Minibinder variants against sporulation protein YabP

Target, bacterial sporulation protein YabP: MEDKKHNLSIESRNHLSTSGVKDIYSFDENKVVLDTTLGTLTIIGEGLHINKLNIDDGNLVVQGNISSCEYSESKNIRERGKGFFKKVFK

Starting binder: PSEKERILNKMEKIIKEMGPPAKVVLKTLRKIRKLVGKDPIEVTRLLKQFVMQLEKHVKFEYDNDLLLLFVQFKQLIREEYPEEWDMVNN

Predicted structure:
């Protein structure tokens, strides 16, 4: 965990390079949500696509028109809502 | 068919269209299909293997549809089997 530093670089608002990525939570042309070593990173934009992905190194490149990047604290997905009970009945 | 099965069907269709270089990836996807609902720890390991094979053999910049389907399937498995996911990925 501490071995991989999270870096974020945005060039010209159309090229985003990031490291320390642990997982991709969601991805479409308007939104990319990543689990990073420093929290959940939400990228908003238009025409977003992933050019490079290196899972072992935790490196990711996103291209497209970038409007915003926001960090939030990581959330344990198992503790969200009613948890197991909701999943069983859904 | 179930949502998991629908996603697997779509991914298999895309991978078949890539031809012989994607044969290893297709074999891994078919193993995942066999073990869904039966062995979630092995499914989780195979999902990691699948992505590494995709990274090696597939150009994500040209087929973000496949990446989107993978992320959707992975999130379904992670939400359904969070303890098994943590065992493999932590």
């Amino acid at each position: 965990m501490e071995d991989k530093k999270h870096n974020l670089s945005i060039e010209s608002r159309n090229h985003l390079s990031t490291s320390g990525v642990k997982d991709i939570y969601s991805f479409d042309e308007n939104k990319v949500v990543l689990d990073t070593t420093l929290g959940t990173l939400t990228i908003i934009g238009e025409g977003l696509h992933i050019n490079k992905l290196n899972i072992d190194d935790g490196n990711l490149v996103v291209q497209g028109n970038i409007s915003s990047c926001e960090y939030s604290e990581s959330k344990n997905i198992r503790e969200r809502g009613k948890g197991f009970f909701k999943k069983v009945f859904k | 068919p179930s949502e998991k099965e629908r996603i697997l069907n779509k991914m298999e269709k895309i991978i078949k269209e890539m031809g012989p270089p994607a044969k290893v990836v297709l074999k891994t996807l078919r193993k995942i299909r066999k073990l869904v609902g039966k062995d979630p720890i092995e499914v989780t390991r195979l999902l990691k293997q699948f992505v590494m094979q995709l990274e090696k053999h597939v150009k994500f910049e040209y087929d973000n549809d496949l990446l989107l389907l993978f992320v959707q399937f992975k999130q379904l498995i992670r939400e359904e089997y969070p303890e098994e996911w943590d065992m493999v990925n932590n």

All structures and outcomes here are computed predictions, not measurements, and real binding may differ.

1. The first candidate is D63F, in binder helix 4, where D63 makes no steady contact with the target. Predicted affinity turns out lower, and the starting design remains the incumbent. The variant cannot be placed on the target with confidence, so no contact explains the loss.

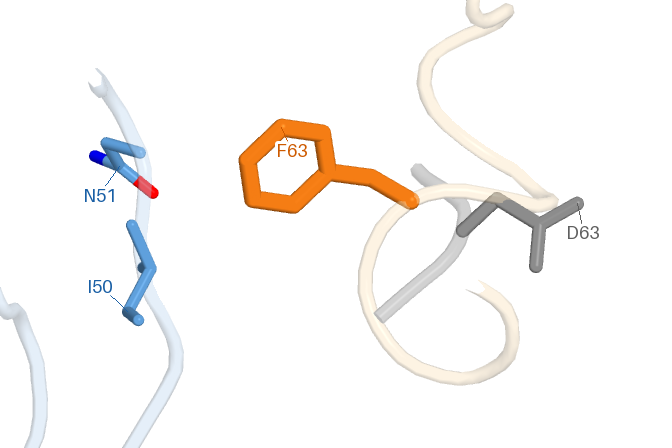
D63F overlaid on the incumbent's pose near target I50 and N51, with the old side chain gray, the new one orange and target residues blue. The close-ups each come from a single predicted structure, whose polar contacts are dashed; the text counts only contacts that most of the models share.

2. E79K reverses the charge of a helix 4 residue that has no stable target partner. The modelled interface becomes weaker, and the substitution is dropped. The binding pose is uncertain, leaving the cause open.

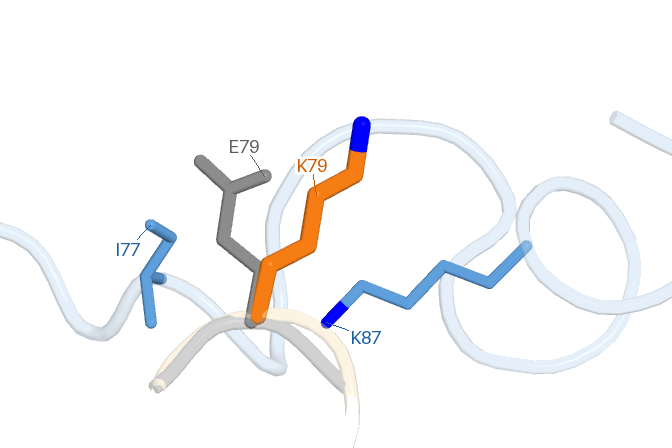
E79K overlaid near target I77 and K87.

3. N64Y replaces a helix 4 asparagine that lies against target F27 and H49 and hydrogen-bonds to the backbone of target I50. The variant is predicted to perform worse than the incumbent. No reliable pose emerges; tyrosine is probably too large to reproduce the amide's backbone bond.

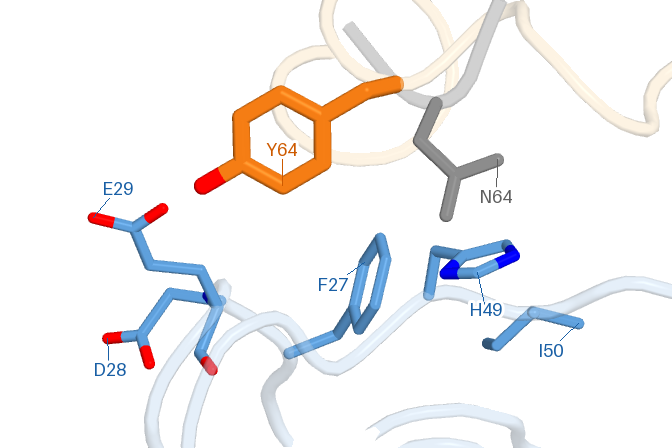
N64Y overlaid among target F27, H49 and I50.

4. K74N shortens a helix 4 lysine that forms a salt bridge with target D23 and a hydrogen bond to the backbone of target I24. Predicted binding goes down. The new contacts are uncertain, but asparagine has no charge and likely lacks the reach to serve both partners.

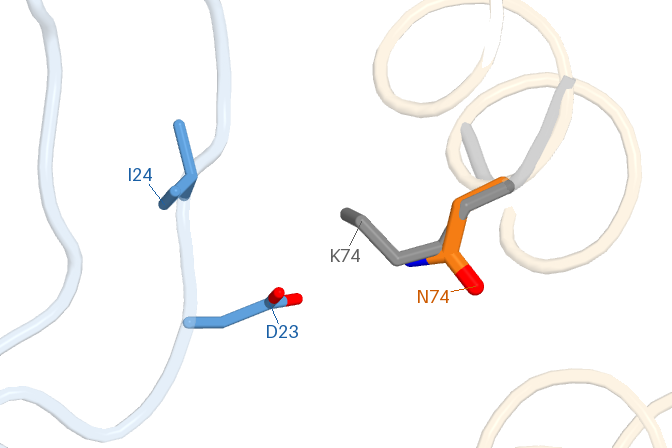
K74N overlaid beside target D23 and I24.

5. N64D/P82W changes the asparagine bonded to target I50, along with a helix 5 proline that has no steady target contact. Computed affinity turns out lower, with no dependable pose. Aspartate cannot donate a hydrogen bond as asparagine does, which may matter, although P82W could also contribute.

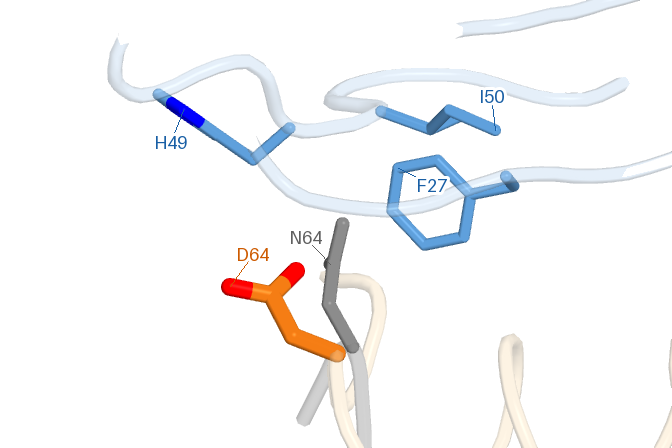
N64D overlaid near target F27, H49 and I50.

6. V71A trims a helix 4 valine that rests on target I24. The interface is expected to become weaker, so the starting design stays. The variant's placement is unclear; alanine plausibly fills this nonpolar site less well than valine.

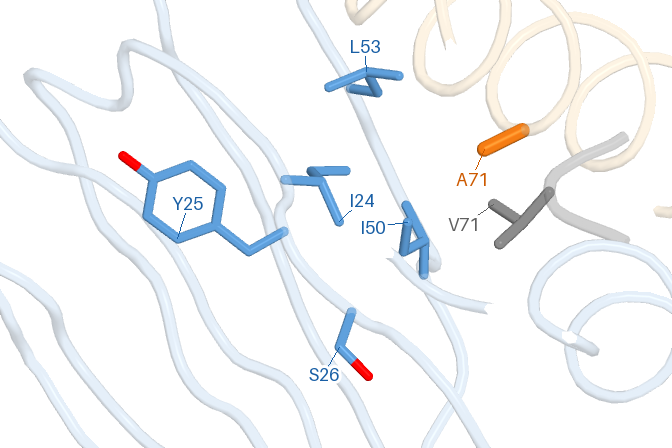
V71A with target I24, Y25 and S26.

7. Q75N removes one methylene from a helix 4 glutamine lying against target Y25. The variant is predicted to perform better and becomes the incumbent. The pose shifts, and N75 hydrogen-bonds to the backbone of target Y25. The shorter amide seems to suit the distance to this target strand.

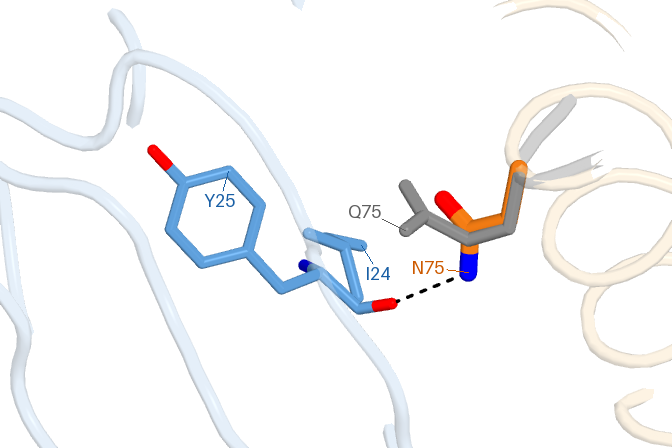
Q75N beside target I24 and Y25, with the old binder laid onto the new pose.

8. T44M/V71L enlarges a helix 3 threonine that grazes target F84 and the valine now seated on target I24 and F27. Predicted binding goes down sharply, and neither substitution is kept. There is no trustworthy pose to inspect. Together with V71A, this suggests that position 71 needs valine's size and shape, but T44M may share the blame.

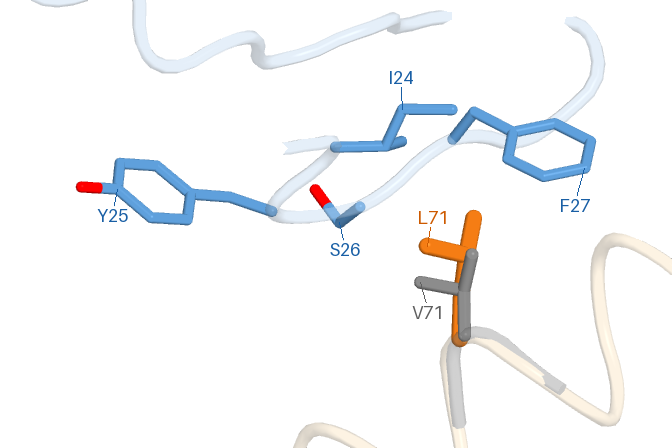
V71L overlaid among target I24, Y25, S26 and F27.

9. R78I replaces a helix 4 arginine that pairs with target D23 and leans on target Y25. Modelled affinity turns out lower, so R78 stays. The binder repositions, and I78 only brushes target D23. A short nonpolar side chain is probably a poor partner for this carboxylate.

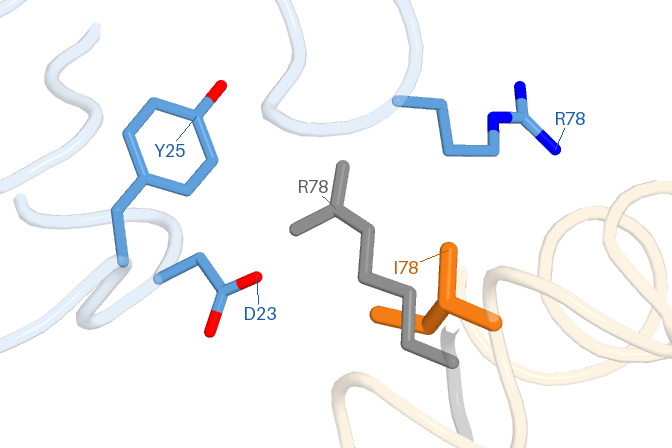
Binder substitution R78I with target D23, Y25 and R78.

10. E61Q/L68F alters a loop glutamate in faint contact with target I50 and N51, and a helix 4 leucine against target F27. The predicted interface becomes neither stronger nor weaker, and the incumbent stands. Q61 skims target N51, while F68 still meets target F27. The aromatic ring appears to offer little beyond leucine, though it is not tested alone.

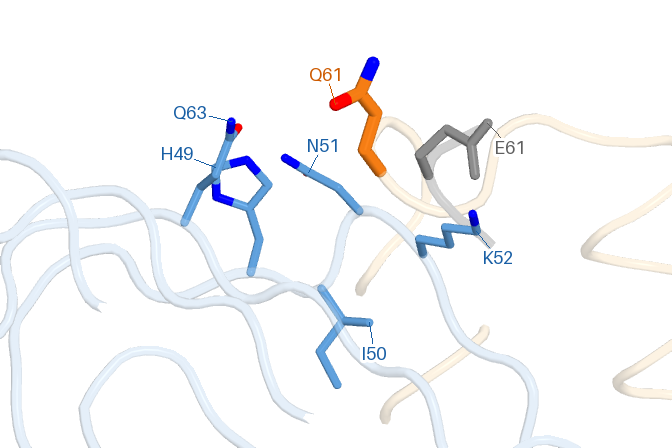
E61Q near target I50, N51 and K52.

11. F60S/L68K changes a loop phenylalanine that lightly touches target L53, and again the leucine on target F27. The variant is predicted to outperform the incumbent, and both substitutions carry forward. S60 grazes target N51, while K68 keeps the contact with target F27 and adds a salt bridge to target E29. Binder K48 and E55 also gain contacts with target V88 and L53, respectively. Lysine can lay its carbon chain along a ring and still reach an acid, a plausible advantage that cannot be separated from the effect of F60S.

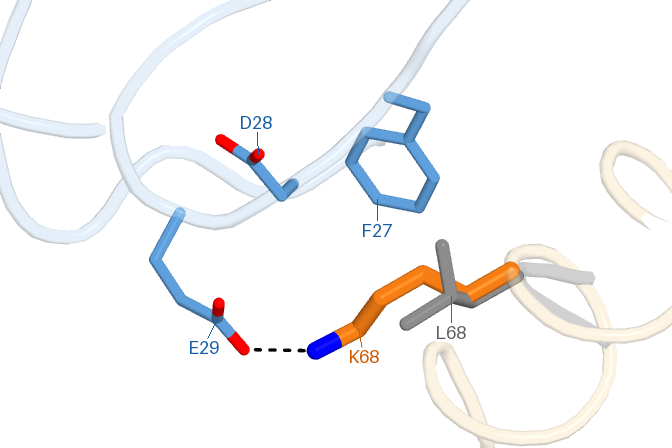
L68K with target F27, D28 and E29.

12. D63F is tried on the current incumbent, where D63 still lacks a steady target partner. Predicted binding goes up, and the substitution is kept. F63 settles against target L53, although binder K48 loses its contact with target V88. The added hydrophobic contact probably helps. Since the same substitution loses in candidate 1, its value appears to depend on the intervening changes, perhaps the shifted pose or the removal of nearby binder F60.

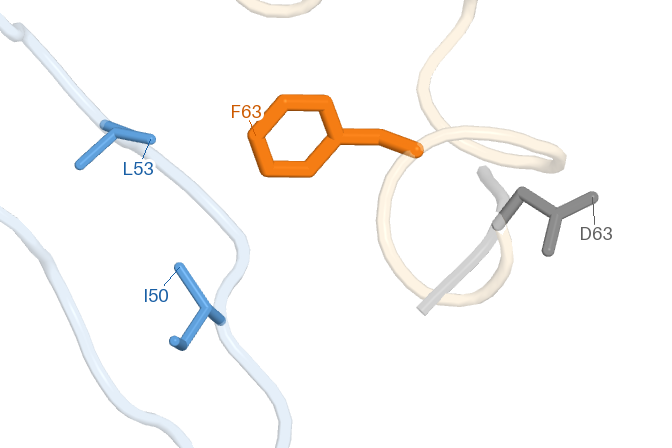
D63F beside target I50 and L53.

13. T44L/N89E changes the threonine at the edge of target F84 and a helix 5 asparagine that contacts the same ring and shares a backbone-to-backbone hydrogen bond with target G83. Computed affinity turns out lower, and the pair is discarded. L44 remains marginal, E89 makes a backbone hydrogen bond to target K87 instead, and binder V51 picks up target F85. Losing the hold of N89 on this target loop may be the cost, but neither substitution is isolated.

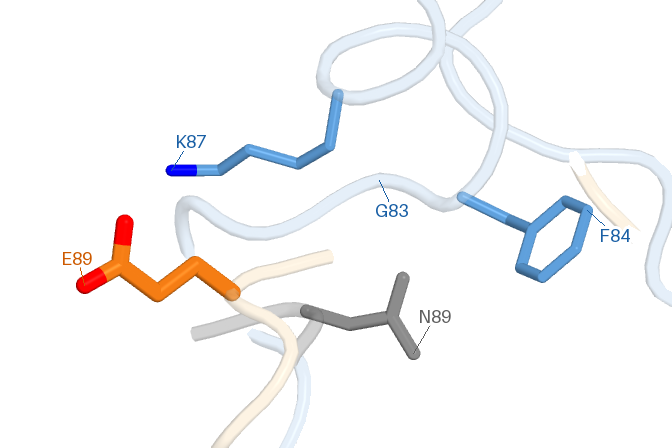
N89E with target G83, F84 and K87.

14. M52K/H57Y/V88I/N90Q spans two regions. In helix 3, M52 grazes target I55 and H57 has no steady contact; near the binder's C-terminus, V88 brushes the target's own V88, and N90 skims target E79 and K82. The modelled interface becomes stronger, making this the incumbent. K52 forms a salt bridge with target D56, Y57 stays unengaged, and I88 and Q90 remain peripheral. Binder V51 gains target F84 and binder V58 gains target N51 and K52, while binder L67 loses target I50. The new charge pair is an appealing explanation, but the gain can be assigned only to the set.

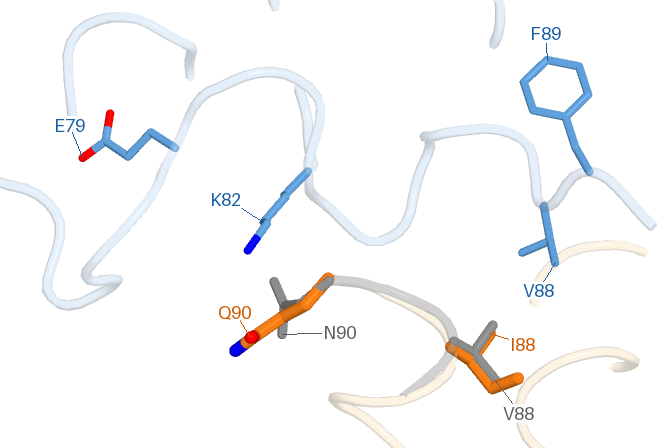
N90Q and V88I near target E79, K82, V88 and F89.

15. S2T/K68R changes a loop serine with no stable target contact and the lysine that lies along target F27 and D28 and pairs with target E29. The variant is predicted to perform on par with the incumbent, which is retained. T2 stays unengaged, and R68 keeps target F27 and D28 but lacks the salt bridge. That bridge may therefore be dispensable when a long basic side chain covers the site.

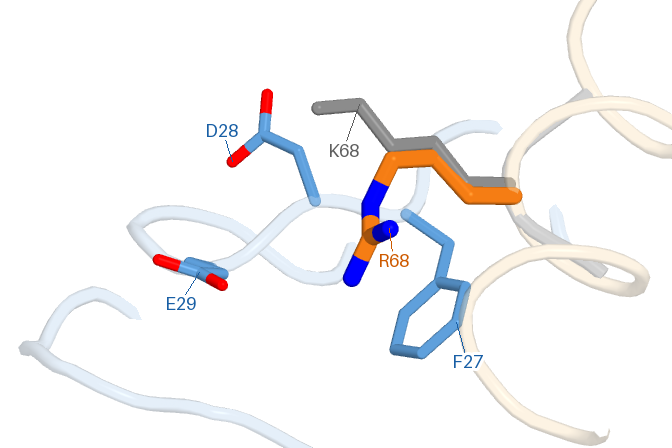
K68R beside target F27, D28 and E29.

16. F63M swaps the ring now resting on target I50 and L53 for a flexible chain. Expected binding goes down, so F63 stays. M63 contacts target N51 instead. Binder L67 gains target I24 and I50, but binder V58 loses target N51 and K52, and binder K48 loses its bond to the backbone of target K86. Methionine seems less able to hold the hydrophobic patch than a broad, rigid ring.

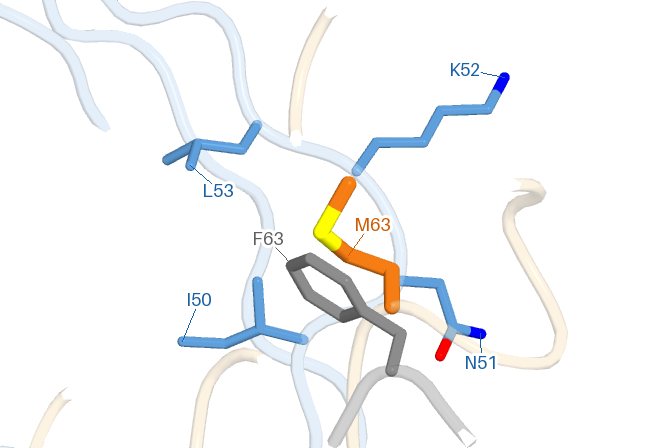
F63M with target I50, N51, K52 and L53.

17. Q90D puts an acidic side chain on the binder's last residue, which only brushes target K82. Predicted affinity turns out essentially unchanged, and Q90 is retained. D90 touches target K82 just as lightly; the chain end may be too mobile to sustain a salt bridge.

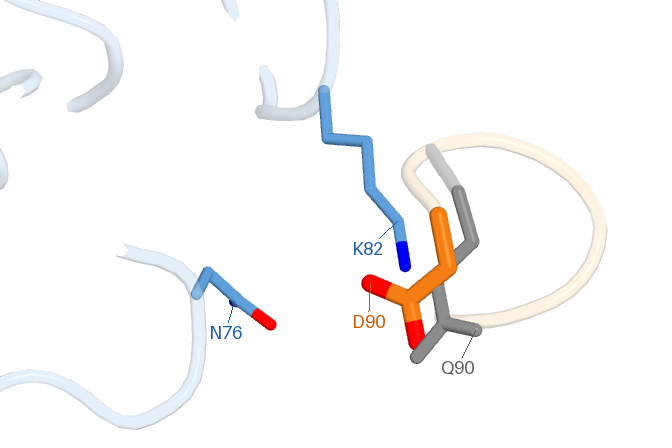
Q90D near target N76 and K82.

18. L47F/F63D changes a helix 3 leucine against target F84 and the phenylalanine on target I50 and L53. The computed interface becomes far weaker, and the incumbent stands. The pose moves, and neither new residue holds a steady target contact. Binder K48 loses its packing against target F84 and its bonds to the backbone of target F84 and K86, though binder V58 and L67 gain target L53 and I50, respectively. Candidates 12 and 16 suggest that removing F63 is costly, and L47F may add to the loss by disturbing the target loop.

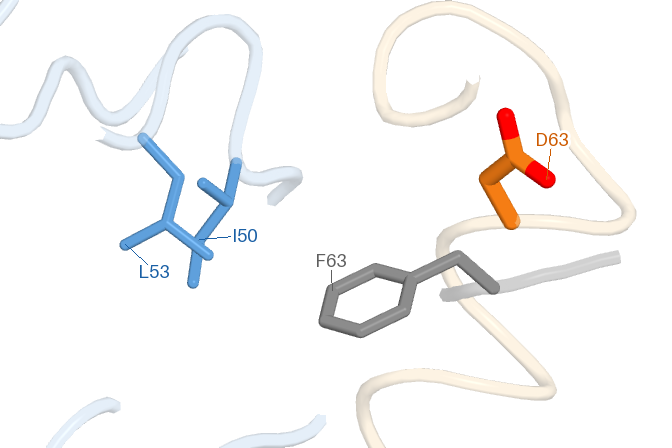
F63D beside target I50 and L53.

The best design overall is candidate 14, which carries M52K/H57Y/F60S/D63F/L68K/Q75N/V88I/N90Q. It is predicted to bind far better than the start, with a confidently modelled interface.

Final binder: PSEKERILNKMEKIIKEMGPPAKVVLKTLRKIRKLVGKDPIEVTRLLKQFVKQLEKYVKSEYFNDLLKLFVQFKNLIREEYPEEWDMINQ

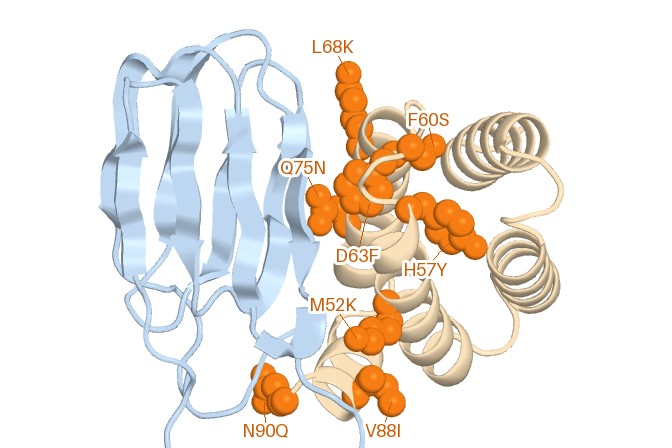
The whole final complex, with the target pale blue, the binder pale orange and side chains that differ from the start as orange spheres.

The predictions favor a binder whose helix 4 combines nonpolar packing with hydrogen bonds to the target's strands. Position 63 prefers phenylalanine against target I50 and L53, though only in the later background, and position 71 suits valine on target I24. Short amides at 64 and 75 reach the backbone of target I50 and Y25. Long basic side chains at 74 and 78 pair with target D23, and lysine or arginine at 68 joins binder L67 on target F27.

Helices 3 and 5 complete the modelled interface, although their residues are not tested singly. Binder K52 pairs with target D56, and binder E55 lies along target L53 to I55. Target F84 is surrounded by binder L47, K48, V51, W85 and N89, with F70 and K74 from helix 4, while binder K48 and N89 also bond to that loop's backbone.

The predictions disfavor removing the positive charges facing target D23, replacing binder N64, shrinking binder V71 (and possibly enlarging it), giving up an engaged F63, or reversing the charge of binder E79. An acidic side chain at the binder's C-terminus brings no predicted gain.